User: The surface this nanobody covers is a patch of helices and neighboring loops on a bacterial carrier domain-containing protein.

Target: MTQAIKEKVRTFIIENFLFGDTSYDLADTASMIENDIIDSTGVLELVAFIEDQFGIAMADADIVPANLDSLARISAFIAAKAVPVTA

Starting nanobody: ELQLVESGGGLVQAGGSLTVSCAASGFTLSKYNMGWSRQAPGKERELVAYIFTGGVTDYEDTVKGRFTISRDNAKNTLYLQMNSLKPEDTAMYYCARARPHSLVLAYWGQGTQVTVSG

Predicted structure:
Amino acid sequence: MTQAIKEKVRTFIIENFLFGDTSYDLADTASMIENDIIDSTGVLELVAFIEDQFGIAMADADIVPANLDSLARISAFIAAKAVPVTA
Amino acid sequence: ELQLVESGGGLVQAGGSLTVSCAASGFTLSKYNMGWSRQAPGKERELVAYIFTGGVTDYEDTVKGRFTISRDNAKNTLYLQMNSLKPEDTAMYYCARARPHSLVLAYWGQGTQVTVSG
Repeated sequence: MTQAIKEKVRTFIIENFLFGDTSYDLADTASMIENDIIDSTGVLELVAFIEDQFGIAMADADIVPANLDSLARISAFIAAKAVPVTA
Repeated sequence: ELQLVESGGGLVQAGGSLTVSCAASGFTLSKYNMGWSRQAPGKERELVAYIFTGGVTDYEDTVKGRFTISRDNAKNTLYLQMNSLKPEDTAMYYCARARPHSLVLAYWGQGTQVTVSG
């Protein structure tokens, strides 16, 4: 699940924030904010993409760098939403 | 109300193919994350295939390349195409829908039995 999510998110970032530049070395843990890949408008586009593509709702508390500032953080956040509620 | 009705299970020989179907009613299938799970006797239920609302699919490693999850939105039906079947694929196969706006599978059908002999 995590790898499939990460690859879809990677494609979105390349197409929408890197203008399709596949030669850009975007490491999974690289900060998108520190590398100027994403700004406040880009965060809104990313949130809309995540909600639409993966069928989840993001609360304001979810929209933080800890969840969204790298491919690794984004994919881990989305995958954590798949944990079954057993009780 | 919400219903998930699986069908298409049966007996098939090893190396064979089978498609199981899940007719959904009471909701629009394409607006929810959906999946197939299976449970063999004496084993835990395991997720086999998953399809996100946006169409991204994911598979359990032992079925990757052999099984395909798909949906037909006009028929409101979820499918699992199973190829190159092995005896260890023998299980009850359950269709599942996630909670609204969630990845967590929470609504289950009655299941359809798939038995692979040989």

How do they meet?

Advisor: The binder's CDR2 lies against the target's N-terminal residues and its D52 to G55 stretch, where N33 of CDR1 also reaches. CDR3 covers target G55 to A57 and the region from I78 to V83. Numbering is sequential along each chain and follows no antibody scheme. Every structure and change in binding here comes from a computational assessment of predicted interfaces, and none is measured.

User: The first step makes two swaps in the binder, G54A in CDR2 and V104I in CDR3. What happens?

Advisor: The variant is a far poorer predicted binder. Beforehand, binder G54 hydrogen-bonds through its backbone to target Q53, and V104 rests on target A82 and V83. Afterward, the nanobody cannot be placed reliably, so the new contacts are unknown. The CDR2 turn may need glycine's flexibility, but either swap could be responsible.

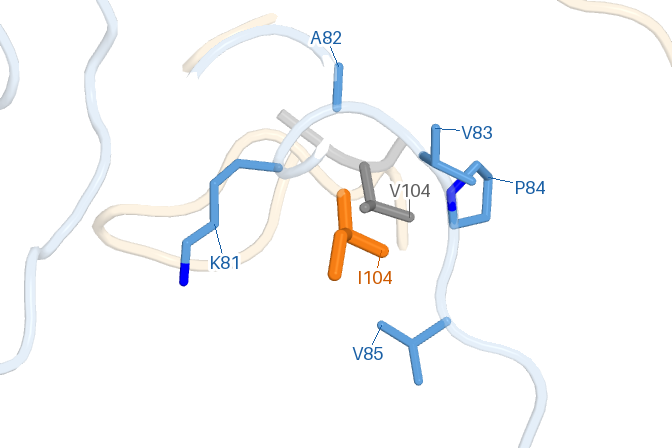
V104I beside target K81 to V85, with the old side chain gray, the new one orange and target residues blue. These views use one predicted model apiece and draw its polar contacts as dashes; the text goes by what most predictions agree on, which may be fewer bonds.

User: What about N33V alone, in CDR1?

Advisor: It is strongly disfavored by the calculation. Binder N33 hydrogen-bonds to the backbone of target F54, which valine's side chain cannot do. Losing that bond plausibly explains why no dependable complex emerges.

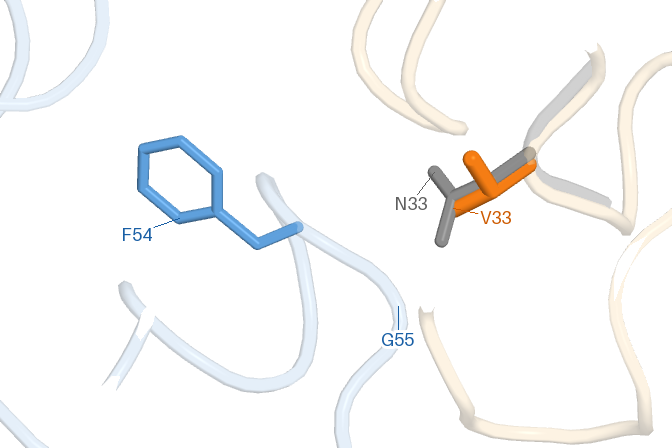
N33V next to target F54 and G55.

User: And F52M in CDR2 with L103F in CDR3?

Advisor: Together they are predicted to be very damaging. Binder F52 sits against target M1, I5 and F54, while L103 nestles among target I56, I78, K81 and A82. The variant's placement is uncertain. Methionine gives up a flat ring and phenylalanine adds bulk, so either largely hydrophobic contact could suffer.

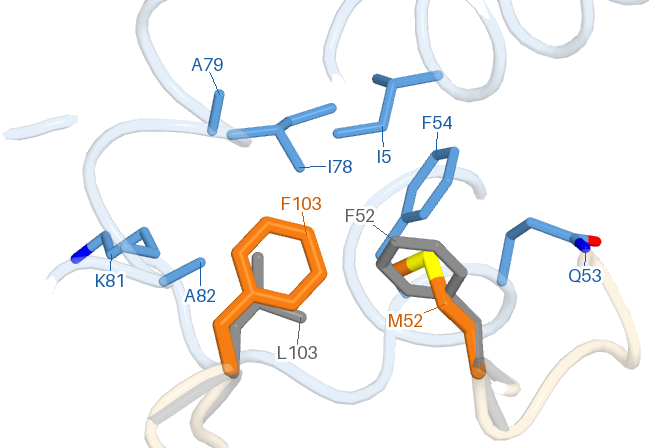
L103F and F52M, overlaid on the earlier design's pose, near target I5, F54, I78 and A82.

User: How does D58R in CDR2 fare with L103I?

Advisor: This is a much poorer predicted binder, with no trustworthy bound arrangement. Binder D58 hydrogen-bonds to the backbone of target M1 and touches target A4. Arginine reverses its charge, and isoleucine moves the branch point of binder L103. Both could spoil the fit, but their effects are not separated.

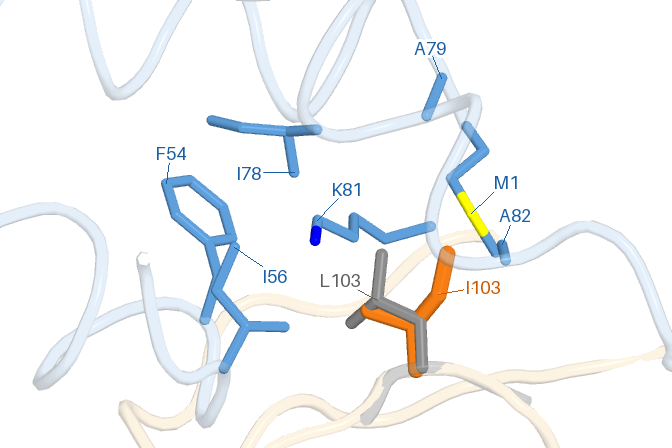
L103I, overlaid on the earlier design's pose, among target I56, I78, K81 and A82.

User: What does V104G do?

Advisor: It is predicted to be tolerated, with little change either way. Valine's packing on target A82 and V83 gives way to glancing contact with target K81 to V83, suggesting that this valine contributes little. The starting design remains the incumbent, the best so far and the base for the next step.

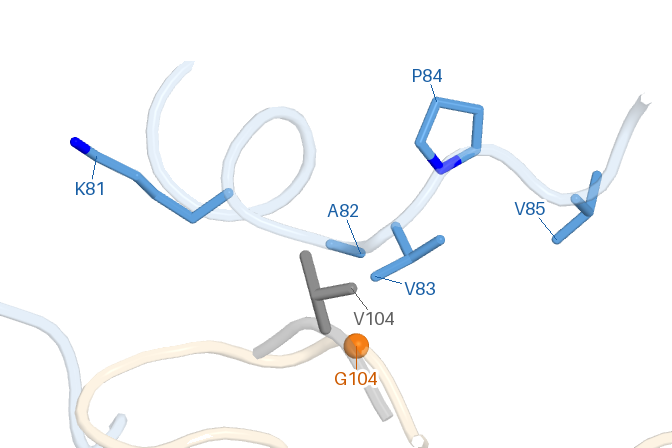
V104G alongside target K81 to V85.

User: What about T57F in CDR2 with L103V?

Advisor: The calculation strongly disfavors the pair, and no reliable complex results. Binder T57 only grazes target A4, whereas L103 is well surrounded. A shorter valine may fail to fill the space by target I56 and I78, though the bulky phenylalanine could also be at fault.

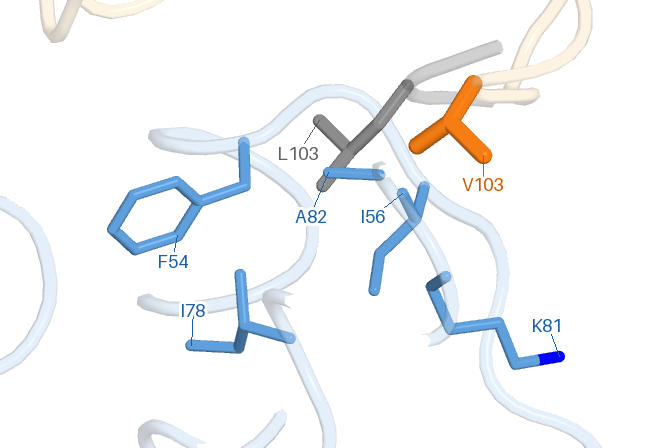
L103V facing target F54, I56, I78, K81 and A82.

User: And S102T with V104E, both in CDR3?

Advisor: That gives a far better predicted binder, which becomes the incumbent. Binder position 102 loses its backbone hydrogen bond to target G55 and keeps only light contact. Meanwhile, E104 trades valine's packing for a backbone-to-backbone hydrogen bond with target K81, and binder L103 gains one too. The loop seems to settle into main-chain pairing at the helix end, although this step alone cannot credit either swap.

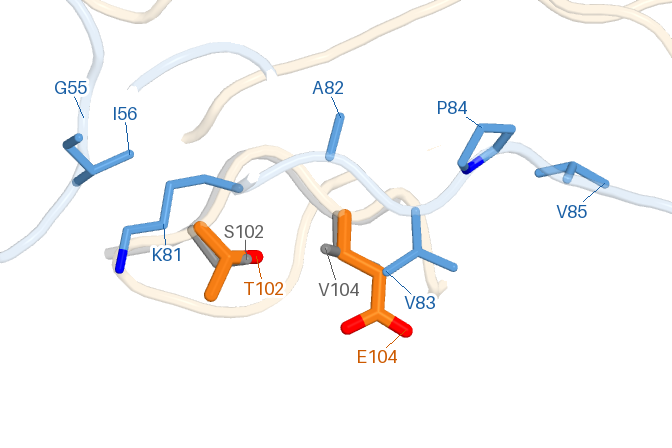
V104E and S102T with target G55, I56 and K81 to V85.

User: From there, what comes of N33D with D58A?

Advisor: They are predicted to be severely damaging, and the binding mode becomes uncertain. Both original side chains hydrogen-bond to target backbone, N33 at target F54 and D58 at target M1. Aspartate lacks asparagine's donor group and alanine has no polar side chain, so both bonds may be lost.

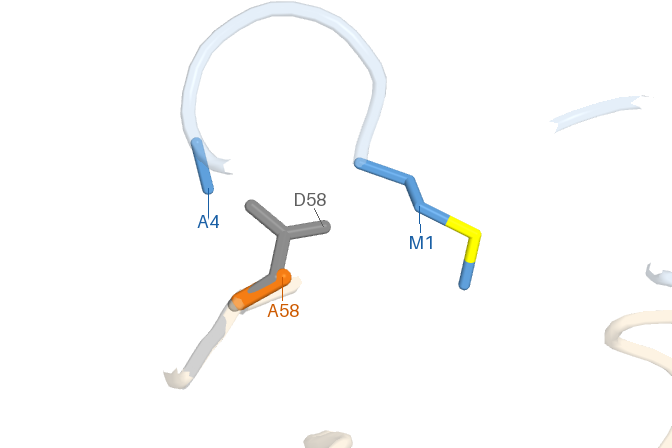
D58A, overlaid on the earlier design's pose, beside target M1 and A4.

User: How about Y50Q and G54K in CDR2?

Advisor: The result is a far poorer predicted binder that cannot be positioned with confidence. In the incumbent, Y50 leans on target M1 and the G54 backbone bonds to target Q53. Glutamine removes an aromatic surface, and lysine may strain or crowd the turn. Both replacements of binder G54 come with another swap, so the need for glycine remains an inference.

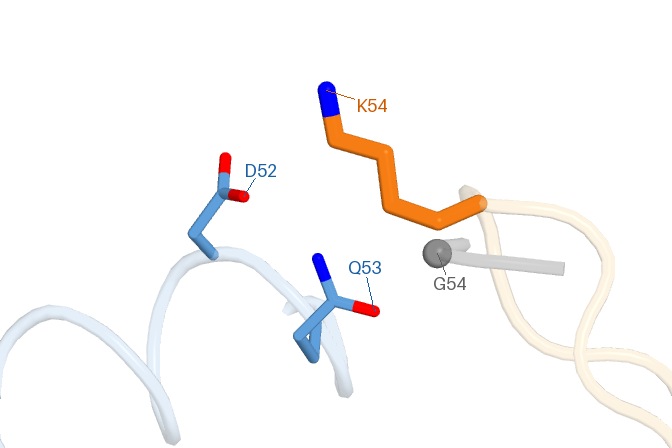
G54K near target D52 and Q53.

User: What if T53I in CDR2 accompanies the reversal T102S?

Advisor: The combination is disfavored by the calculation. Binder T53 hydrogen-bonds to the backbone of target D52, Q53 and G55, while isoleucine, lacking a hydroxyl, keeps only the packing on G55. Target Q53 also loses a bond from binder G54 and contact with binder V56. S102 regains its backbone bond to target G55, apparently without making up the difference.

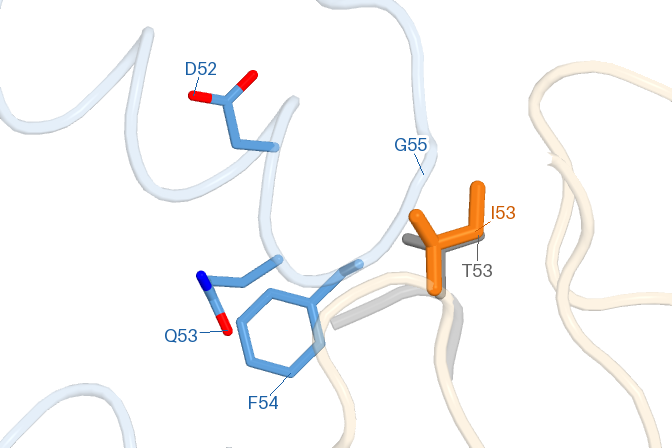
T53I against target D52 to G55.

User: And T57V with H101G in CDR3?

Advisor: This pair is favored by the calculation, and both swaps join the incumbent. Binder position 57 just brushes target A4 either way. G101 gives up histidine's packing on target I56 and A57 but retains the backbone bond to that alanine. Target Q53 again loses a bond from binder G54 and contact with binder V56. These contacts do not explain the gain.

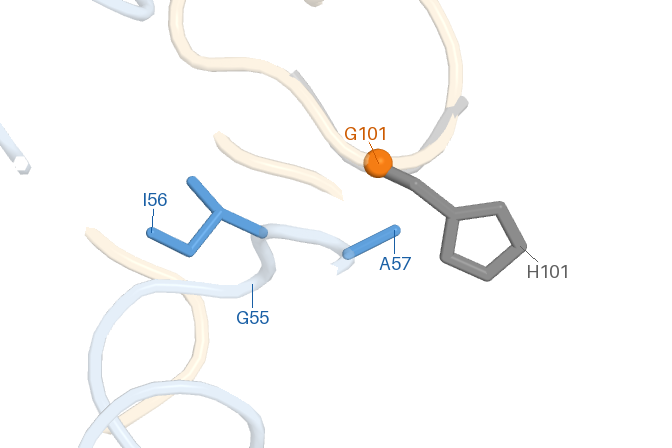
H101G beside target G55, I56 and A57.

User: What does the reversal E104V do by itself?

Advisor: It is predicted to be highly damaging. Valine lies against target A82 and P84, but the backbone bond that E104 makes to target K81 disappears. This isolates glutamate as important. Since the bond involves the main chain, the side chain probably acts indirectly, perhaps by influencing how the loop sits.

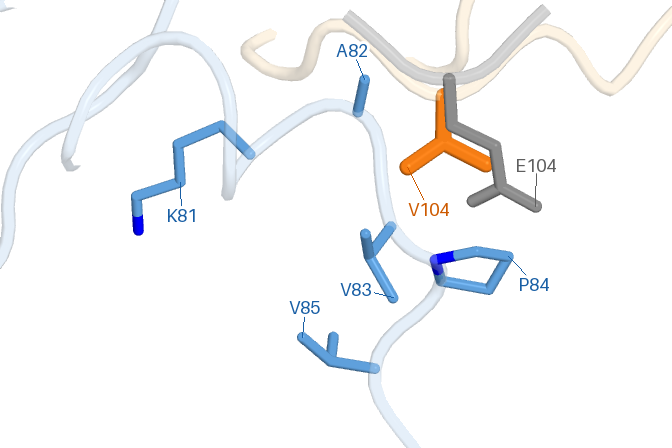
E104V along target K81 to V85.

User: What about D58M with G101Y?

Advisor: They make a much poorer predicted binder, with no convincing placement. Methionine cannot reproduce the carboxylate's bond from binder D58 to target M1, and tyrosine may crowd the spot where G101 bonds to target A57. Either could account for the loss.

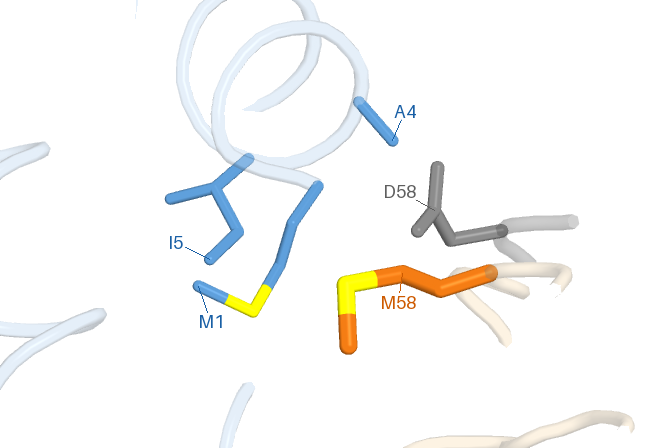
D58M near target M1, A4 and I5.

User: And D58E with E104T?

Advisor: These are heavily disfavored by the calculation. Binder E58 keeps the bond to target M1 and adds one to the backbone of target A4, while binder V56 gains contact with target F54. T104, however, merely skims target K81 to V83, losing the K81 backbone bond and the P84 packing. The E104V result makes position 104 the likelier cause, without clearing D58E.

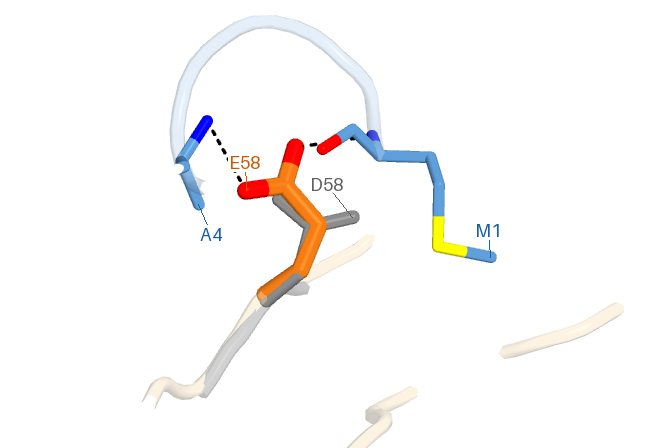
D58E next to target M1 and A4.

User: How does V56L in CDR2 fare?

Advisor: It is predicted to be advantageous and is carried forward. Like valine, leucine rests on target A4 and K8, and its longer reach may suit that helix face better. Elsewhere, binder E104 gains contact with target A82, T53 loses its bond to target Q53, and D58 stops packing against target M1. With such mixed changes, the explanation is tentative.

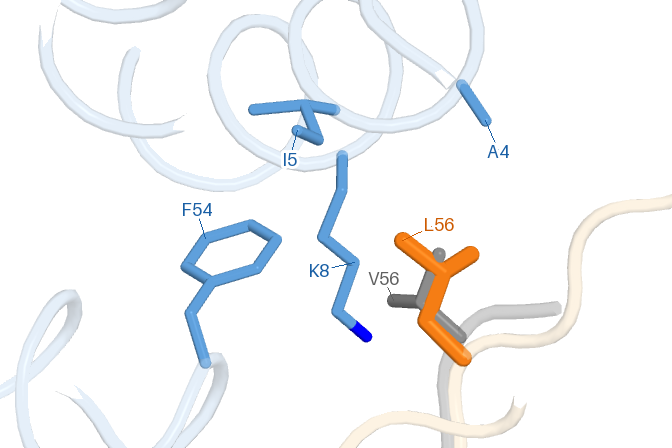
V56L facing target A4, I5, K8 and F54.

User: What about E104R?

Advisor: Arginine makes a poorer predicted binder. It preserves the packing on target A82 and P84 but loses the backbone bond to target K81, as valine and threonine do. A negative charge may suit that lysine's surroundings better, although no salt bridge is evident with glutamate.

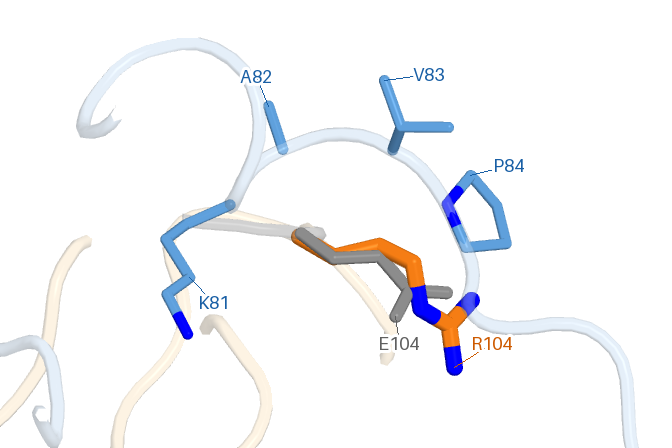
E104R beside target K81 to P84.

User: And L56P with L103T?

Advisor: That step is predicted to be very damaging. Binder P56 keeps contact with target K8 but loses target A4. T103 makes only faint contact where leucine fits closely, both binder positions 103 and 104 lose their backbone bonds to target K81, and E104 leaves target P84. A small polar residue probably anchors CDR3 poorly, though proline may also disturb CDR2.

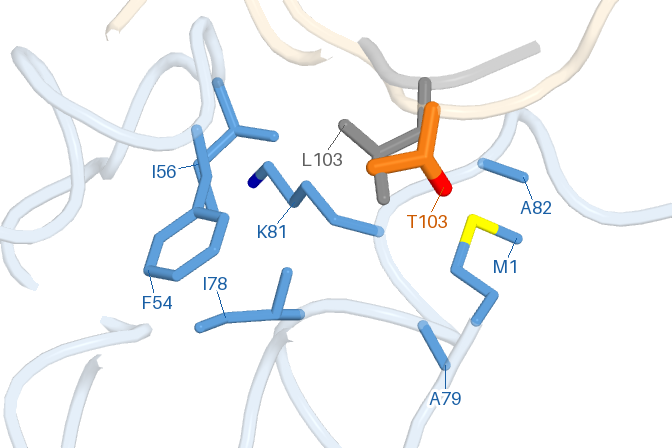
L103T among target F54, I56, I78, A79, K81 and A82.

User: Which design ranks highest overall?

Advisor: It is the incumbent carrying V56L, T57V, H101G, S102T and V104E, a far better predicted binder than the start, with a confidently modelled interface.

Its sequence: ELQLVESGGGLVQAGGSLTVSCAASGFTLSKYNMGWSRQAPGKERELVAYIFTGGLVDYEDTVKGRFTISRDNAKNTLYLQMNSLKPEDTAMYYCARARPGTLELAYWGQGTQVTVSG

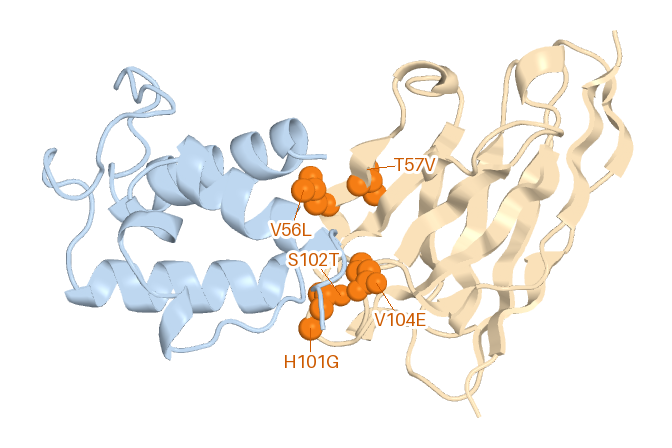
The whole final complex, with the target pale blue, the binder pale orange and side chains that differ from the start as orange spheres.

User: What does this target want from a binder?

Advisor: The predictions favor hydrogen bonds to exposed target backbone, flanked by well-fitted hydrophobic side chains. In CDR3, that means leucine at 103, against target I56, I78 and A82, and glutamate at 104, with both backbones bonded to target K81. Glycine suffices at binder position 101 for the backbone bond to target A57.

Along target D52 to G55, they favor the binder's N33 amide, T53 hydroxyl and flexible G54. Near the target's N-terminus, they favor the binder's aromatic Y50 and F52, leucine at 56 against target A4 and K8, and aspartate at 58 bonded to target M1.

Single swaps give the clearest support for binder N33, L56 and E104, and argue against valine at 33 and valine or arginine at 104. The calculation also disfavors variants that reshape L103, add a side chain at G54, remove the T53 hydroxyl or replace D58, though those warnings rest on paired swaps.